The target is a copper-binding protein from Azospira inquinata, possibly a single domain of it, and the binder is a nanobody (VHH) of 116 residues.

Target sequence: MSPIPIAGQGTVPAESEAPAIPALIRKVDIAKARVMLTHAPVPSLHMSAMTMYFPVKDPAQLQGLKPGMKVQVVFSEREGRVEVAGIRAEE

Starting nanobody sequence: EVKLVESGGGLVQPGGSLRLSCAASGSIDNFWLMGWYRQTPGKQRDLVADIGVTSRTKYGDSVKGRFTISRDNTKNTVYLQMNSLKPEDTAVYYCYGLDSDDKKYWGQGTQVTVSS

In silico complex, binder last:
């Protein structure tokens, strides 16, 4: 029984709980390490549904992601900017 | 290219109110921040207020409690409600935006004059 690697303290902002948000990938920009998402509202961040490029904290997470995929996204916020802390394709 | 156009400036007596509007020529969905700076001659632009995608706001110390920033993404417009205006609020007010590529956008400015 392997433990799933925990996104431990220090890899996610001090928020104690960061829900995954459903989104649709519109574009992937590997060179700038960002992904364009159409995402559901993010109440914890007071962020409405929108379509926007978001930088990705770990660029390796973009591997295998393509336009049209449905994903679950964990956002983090710092000083009014929002980034993707985690992203994974839905099955 | 998105362009920002301010409106709502003018002459008002002390204690009065004005509402500034900043209309974008395109979508502001890819903007991290929208906001307002002001400038008097010979000085640098000072932050008045900004609002982010998280609807988090920041205000300059001299305007806290008197000014309110808001955003309407369906109209690609940001507003600044200015209440209890004082002569020291006299300045050119500039709309400001910061997009997801960290490109900065400035409007051409609107004059606000608070005088008897």
């Amino acid at each position: 029984m392997s433990p799933i690697p925990i996104a431990g303290q220090g890899t996610v902002p001090a928020e104690s709980e960061a829900p995954a948000i459903p989104a649709l990938i519109r574009k992937v920009d590997i060179a700038k390490a960002r992904v364009m998402l159409t995402h559901a509202p993010v109440p914890s961040l007071h962020m409405s549904a929108m379509t926007m490029y978001f930088p990705v904290k770990d660029p390796a997470q973009l591997q295998g992601l393509k336009p049209g995929m449905k994903v679950q996204v964990v956002f983090s916020e710092r000083e009014g900017r929002v980034e993707v802390a985690g992203i994974r394709a839905e099955e | 290219e998105v362009k920002l156009v301010e409106s709502g400036g003018g002459l008002v007596q002390p204690g009065g109110s004005l509402r500034l509007s900043c209309a974008a020529s395109g979508s502001i969905d890819n903007f991290w921040l929208m906001g307002w700076y002001r400038q008097t001659p010979g000085k640098q632009r000072d932050l008045v207020a900004d609002i982010g995608v998280t609807s988090r706001t920041k205000y300059g110390d001299s305007v806290k409690g008197r000014f309110t920033i808001s955003r309407d993404n369906t109209k690609n417009t940001v507003y600044l409600q200015m209440n209890s205006l004082k002569p020291e609020d006299t300045a050119v007010y500039y709309c400001y935006g910061l997009d997801s590529d960290d490109k900065k956008y400035w409007g051409q400015g609107t004059q606000v004059t608070v005088s008897s």

The site on the target combines nonpolar side chains (L45, M47, M50, M52 and V82) with charged ones: K32 in a helix, and R34, E77 and R81 in strands. H46, S48 and G80 lie in its loops. All structures and outcomes described here are computed predictions, and none has been measured at the bench. Each candidate carries one or more replacements in the nanobody and is compared with the baseline, the best design up to that point.

Candidate 1 is L98I/D101A, in CDR3. L98 only grazes target R81, whereas D101 forms salt bridges with target K32 and R34. Set against the baseline, the variant has inferior predicted binding. It has no reliable docking geometry, so its new contacts are unknown. Loss of the charge pairs may contribute, but the two replacements cannot be separated.

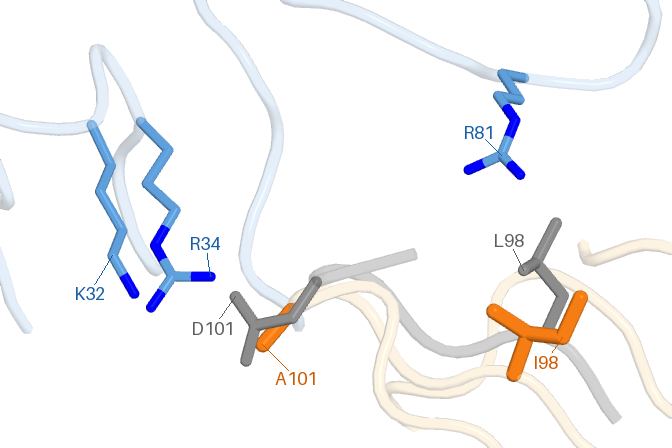
L98I/D101A is shown with target K32, R34 and R81, with old side chains in gray, new ones in orange and target residues in blue. Only one of the repeated predictions is pictured each time, with dashes for its possible hydrogen bonds; the text goes by what most predictions agree on, which may be fewer bonds.

Candidate 2, D102G, removes a CDR3 carboxylate that pairs with target R81. Its predicted affinity trails that of the baseline. The placement of the nanobody becomes uncertain, plausibly because glycine both gives up the salt bridge and loosens the loop.

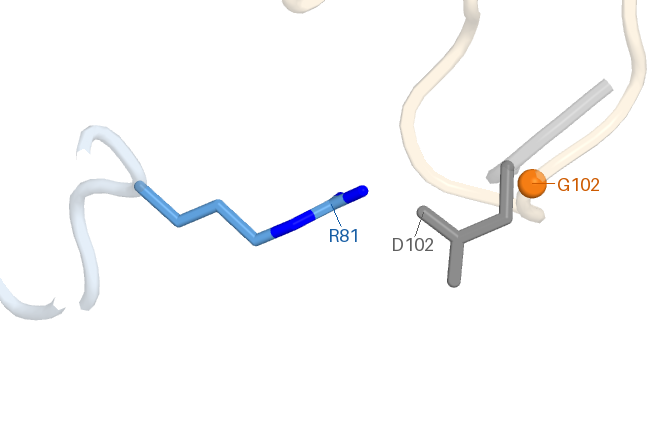
D102G is shown with target R81.

Candidate 3, W32E, changes the CDR1 tryptophan that rests against target M52, F54, P55, R81 and V82. The modelled complex appears less stable than the baseline, and no dependable arrangement emerges. A charged glutamate is probably a poor substitute for a broad aromatic ring on this partly nonpolar surface.

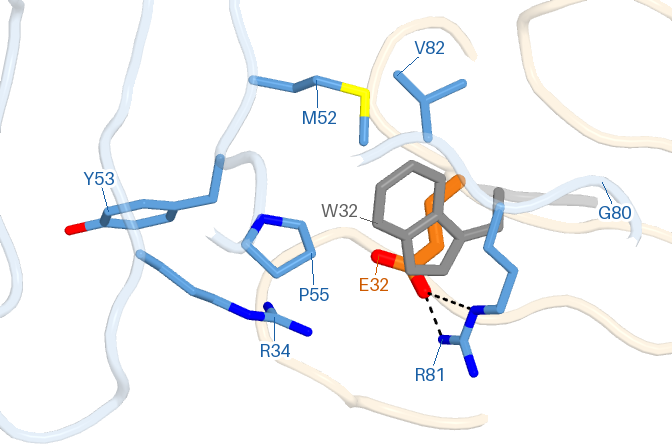
W32E is shown with target residues including M52, P55, R81 and V82.

Candidate 4, S55G, alters a CDR2 serine in marginal contact with target H46. In the prediction, the replacement seems unfavorable to binding, and the binding mode is unresolved. So faint a contact does not explain the result, although added backbone flexibility might.

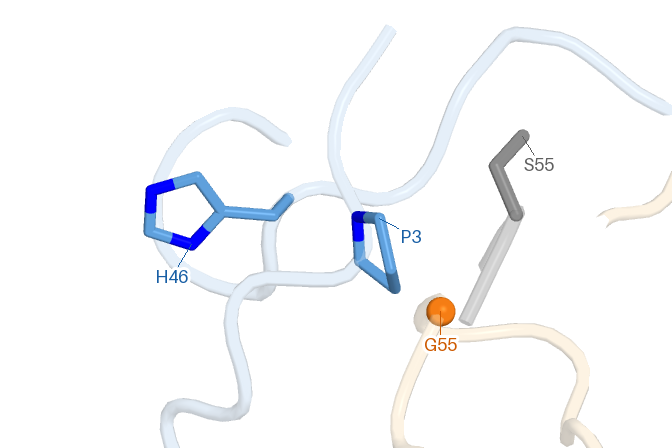
S55G is shown with target P3 and H46.

Candidate 5, R56G, removes the CDR2 side chain that forms a salt bridge with target E77. The result for predicted binding is a loss relative to the baseline. The variant cannot be positioned with confidence, perhaps because glycine leaves nothing here to meet the target.

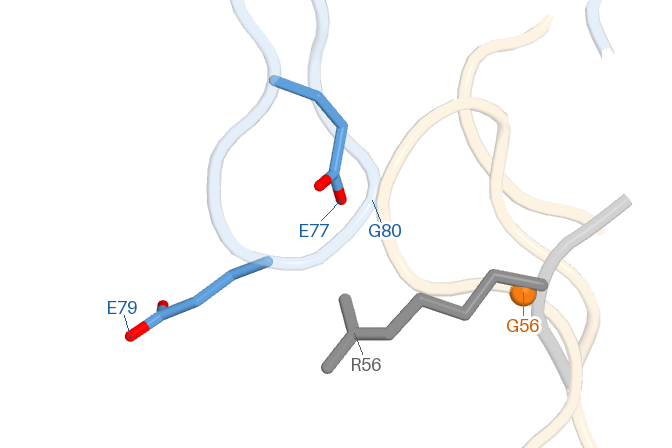
R56G, overlaid on the earlier design's pose, is shown with target E77, E79 and G80.

Candidate 6 is W32Y/T54H. W32 lies against the target patch around M52 and R81, and T54, in CDR2, touches target L45. Compared with the baseline, its computed binding is inferior, with no trustworthy set of new contacts. The smaller ring at 32, the bulkier side chain at 54, or both could be responsible.

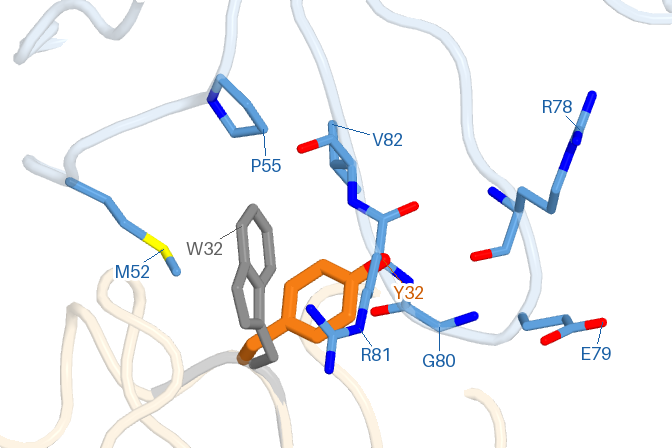
W32Y, overlaid on the earlier design's pose, is shown with target residues including M52, P55, R81 and V82.

Candidate 7, R56I, puts a branched hydrocarbon in place of the arginine paired with target E77. The expected affinity falls below that of the baseline, and the docking is again ill defined. Taken with R56G, this suggests that the position prefers a side chain capable of polar interactions beside the target's acidic residues.

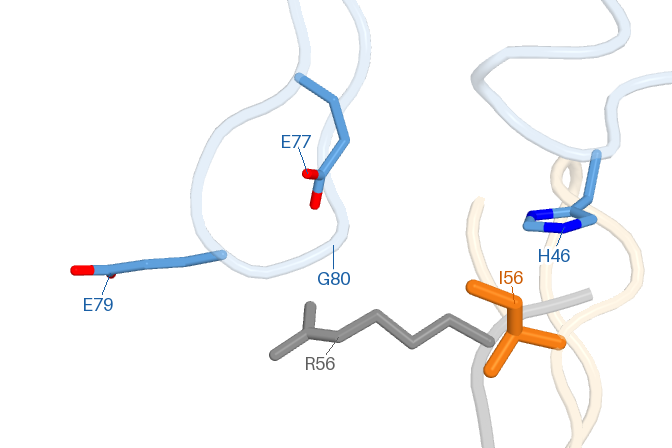
R56I is shown with target H46, E77, E79 and G80.

Candidate 8, N30P, changes a CDR1 asparagine that just brushes target M52. Carrying it, the predicted complex appears more stable than the baseline. P30 now sits against M52, and nanobody framework residue N73 gains a hydrogen bond to target S48. Proline likely offers the methionine a nonpolar ring while restraining the loop. N30P is carried forward.

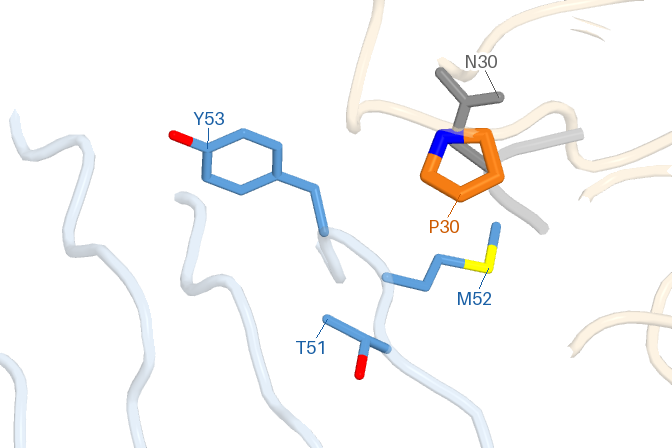
N30P is shown with target T51, M52 and Y53.

Candidate 9, T54K, replaces the CDR2 threonine that contacts target L45. Placed in the baseline, it is predicted to be strongly unfavorable to binding. No well-defined complex results. A long, charged side chain may fit badly where a compact one meets the leucine.

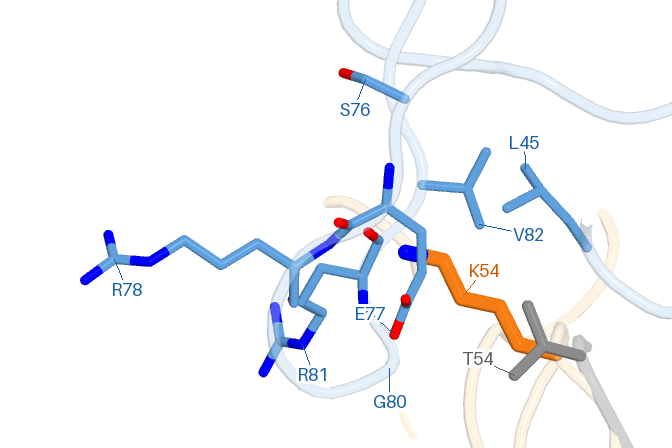
T54K, overlaid on the earlier design's pose, is shown with target residues including L45, E77 and V82.

Candidate 10, G52T, adds a side chain at a CDR2 position that has no consistent contact with the target. Computed binding shows a gain over the baseline. T52 settles against target G80, and nanobody T54 now both touches and hydrogen-bonds to target E77. Because G80 has no side chain, threonine can plausibly fill the space against its backbone and steady CDR2. G52T joins the baseline.

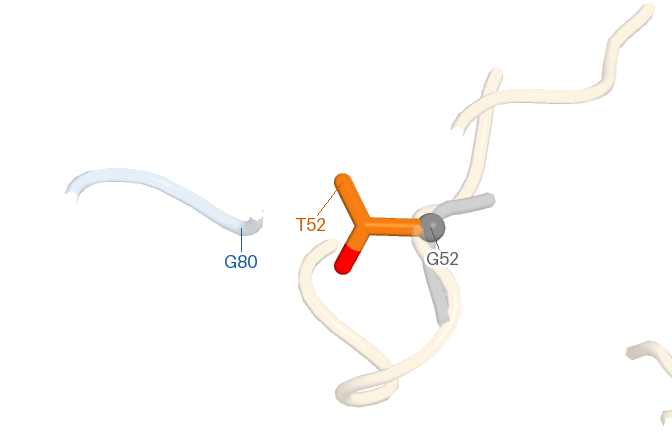
G52T is shown with target G80.

Candidate 11 is W32Y alone, in a baseline where the tryptophan lies against target G80 and R81. The variant's modelled binding proves inferior. Y32 contacts target M52 and R81, but nanobody D29 loses a salt bridge with target R34, and T52 leaves target G80. The smaller ring may shift the seating of both CDR1 and CDR2.

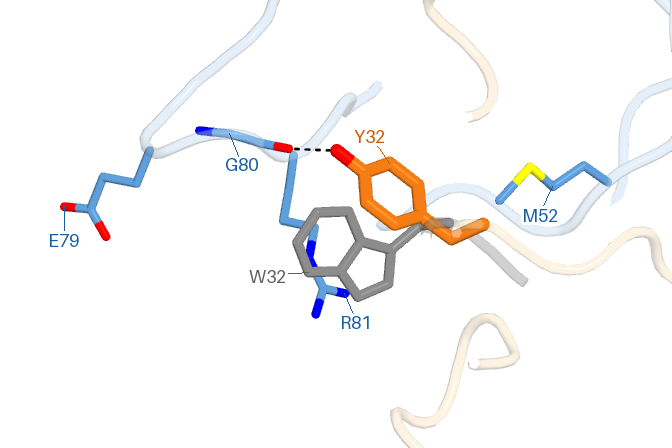
W32Y is shown with target M52, E79, G80 and R81.

Candidate 12, F31P/S55R/D101Q, alters all three CDRs. F31 skims target M52, S55 hydrogen-bonds to the backbone of target H46, and D101 forms a salt bridge with target K32. The predicted affinity exceeds that of the baseline. P31 and R55 make only light contact with M52 and H46 respectively, Q101 rests on K32, and nanobody N73 loses its hydrogen bond to target S48. These contacts do not account for the gain. A second proline might stiffen CDR1, but no single replacement can be credited. All three are retained.

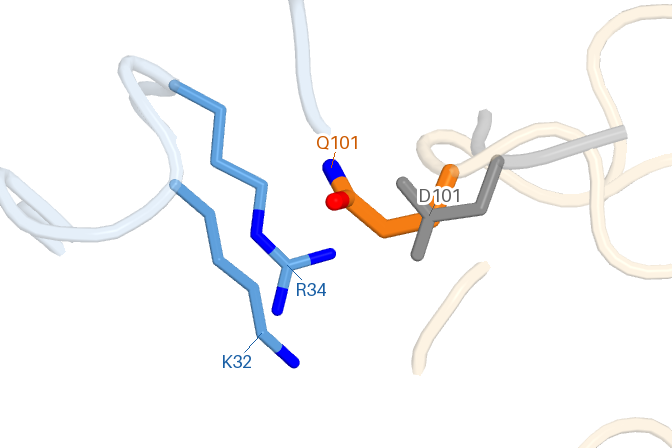
D101Q is shown with target K32 and R34.

Candidate 13 is T52Y/Q101K, at positions that touch target G80 and K32 respectively. The computed complex appears much less stable than the baseline. Y52 still meets G80, while K101 contacts target R34 and brings its positive charge close to both K32 and R34. Nanobody I28 gains contact with target M36, but S100 loses a backbone hydrogen bond to target R81. Charge repulsion is a likely contributor, though the bulk of tyrosine may also matter.

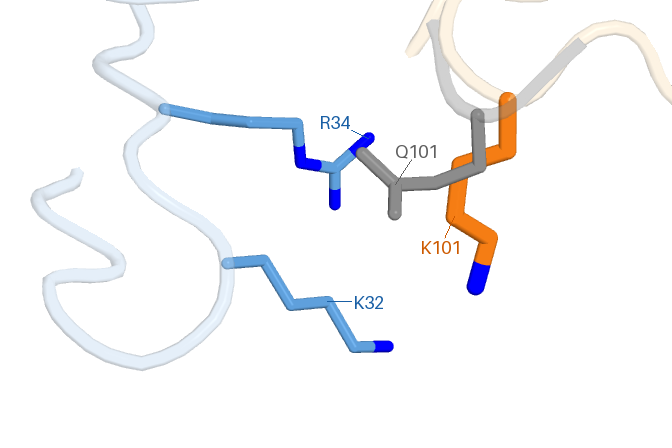
Q101K is shown with target K32 and R34.

Candidate 14, T54R, changes a threonine that now touches target L45, M47 and E77 and hydrogen-bonds to the glutamate. The replacement seems highly unfavorable to predicted binding. Yet R54 still touches all three, reaches target V82, hydrogen-bonds to the L45 backbone and forms a salt bridge with E77. Meanwhile nanobody W32 loses contact with target G80. As with lysine, a long cation is probably hard to accommodate, and its local contacts may come at the expense of the wider fit.

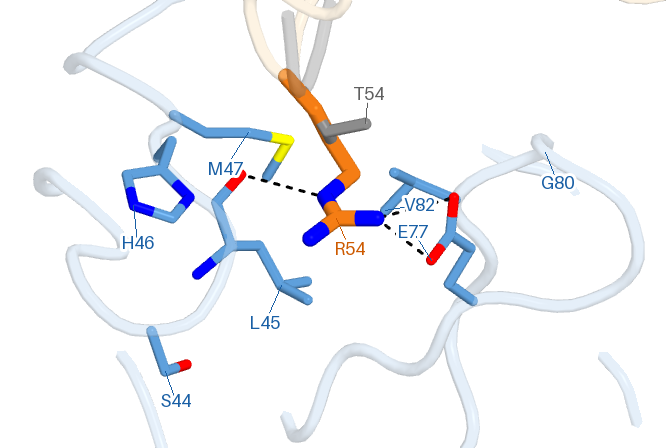
T54R is shown with target residues including L45, M47, E77 and V82.

Candidate 15, V53I, enlarges the CDR2 valine nestled among target M47, M50 and M52. Against the baseline, its predicted binding is inferior. I53 keeps M47 and M52 but trades M50 for target V82. Since both side chains are nonpolar and branched, the methionine cluster seems sensitive to size and shape.

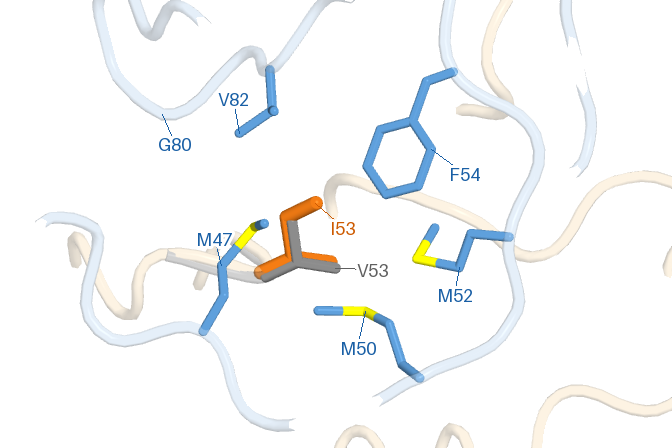
V53I is shown with target residues including M47, M50, M52 and V82.

Candidate 16, T52G/Q101D, restores two starting residues where the baseline touches target G80 and K32. Its expected affinity trails that of the baseline by a wide margin. D101 recovers the salt bridge with K32, while G52 has no lasting contact. The earlier result for G52T alone points to the missing threonine as a cause, although aspartate may share responsibility.

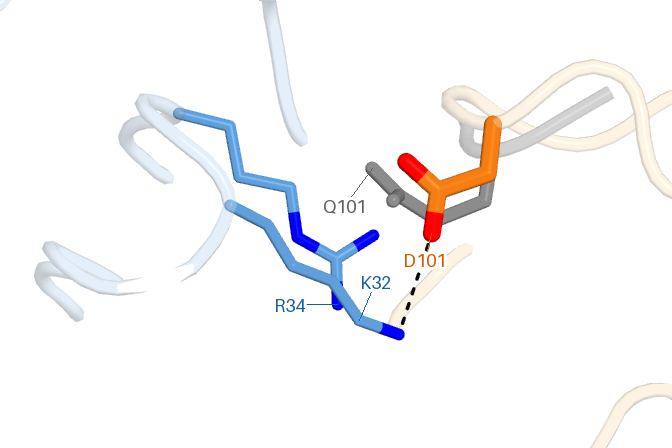
Q101D is shown with target K32 and R34.

Candidate 17 introduces W32Y into the present baseline, where the tryptophan follows two prolines and still lies on target G80 and R81. The modelled complex appears far less stable. Y32 retains only R81, and a new contact between nanobody R56 and target E77 does not compensate. The larger indole ring is probably better able to span G80 and R81.

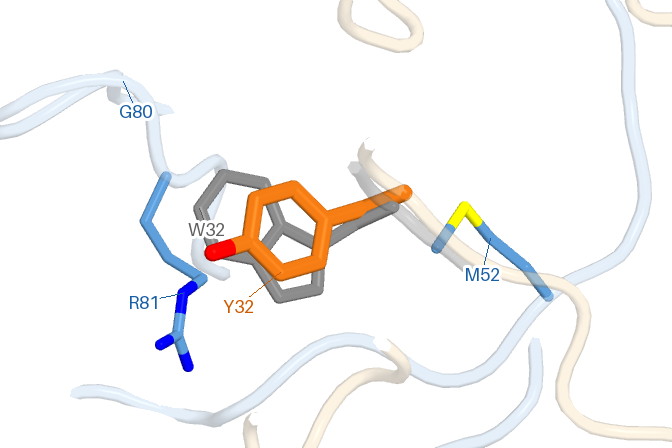
W32Y is shown with target M52, G80 and R81.

Candidate 18 is I28S/R56H. I28, in CDR1, lightly touches target M36 and Y53, while R56 forms a salt bridge with target E77 and leans on E79. Placed in the baseline, the pair is predicted to favor binding. S28 remains at the margin of the same residues, and H56 rests against target G80 without the salt bridge. That charge pair thus seems dispensable in this setting, and a compact polar ring may suit the target loop, but neither replacement is tested alone. Both are kept.

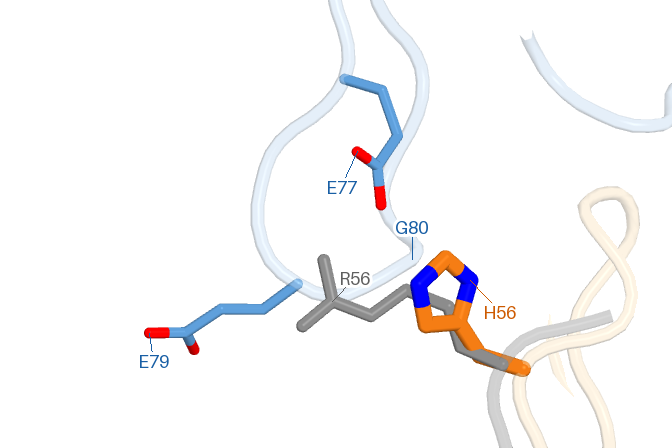
R56H is shown with target E77, E79 and G80.

The best design overall is candidate 18, which carries I28S/N30P/F31P/G52T/S55R/R56H/D101Q. Its predicted binding is far better than that of the starting nanobody, and its interface is modelled with confidence.

Final nanobody sequence: EVKLVESGGGLVQPGGSLRLSCAASGSSDPPWLMGWYRQTPGKQRDLVADITVTRHTKYGDSVKGRFTISRDNTKNTVYLQMNSLKPEDTAVYYCYGLDSQDKKYWGQGTQVTVSS

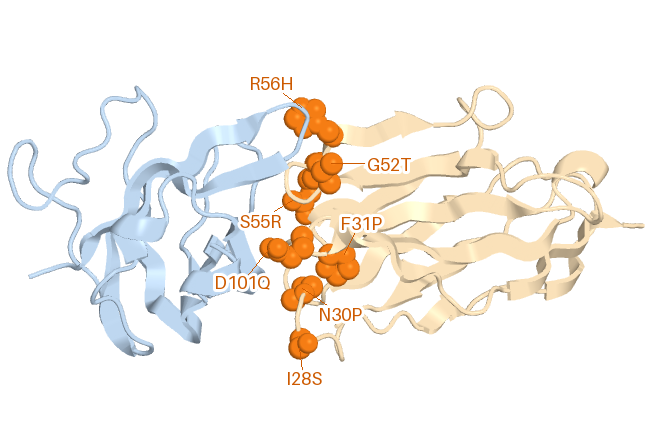
The whole final complex is shown with the target in pale blue, the nanobody in pale orange and the side chains that differ from the start as orange spheres.

Against this target, the predictions favor compact side chains at the core of CDR2: threonine at 52 against target G80, valine at 53 among target M47, M50 and M52, and threonine at 54 against target L45 and M47. Polar residues follow in the best design, with R55 hydrogen-bonded to the backbone of target H46 and H56 on target G80, while framework N73 touches target M50. In CDR1, the predictions favor proline at 30 and tryptophan at 32, the latter across target G80 and R81, and D29 pairs with target R34 and touches Y53. In CDR3, they favor aspartate at 102 opposite target R81, supported by hydrogen bonds from S100 to target R34 and R81, and they accept neutral glutamine at 101 beside target K32.

The predictions disfavor glycine at nanobody positions 52, 55, 56 and 102, isoleucine at 53 or 56, tyrosine or glutamate at 32, and especially a long positive side chain at 54. A positive charge at 101 is probably also best avoided, although it is seen only alongside another replacement. Across the site, close steric fit appears to count for more than an added salt bridge.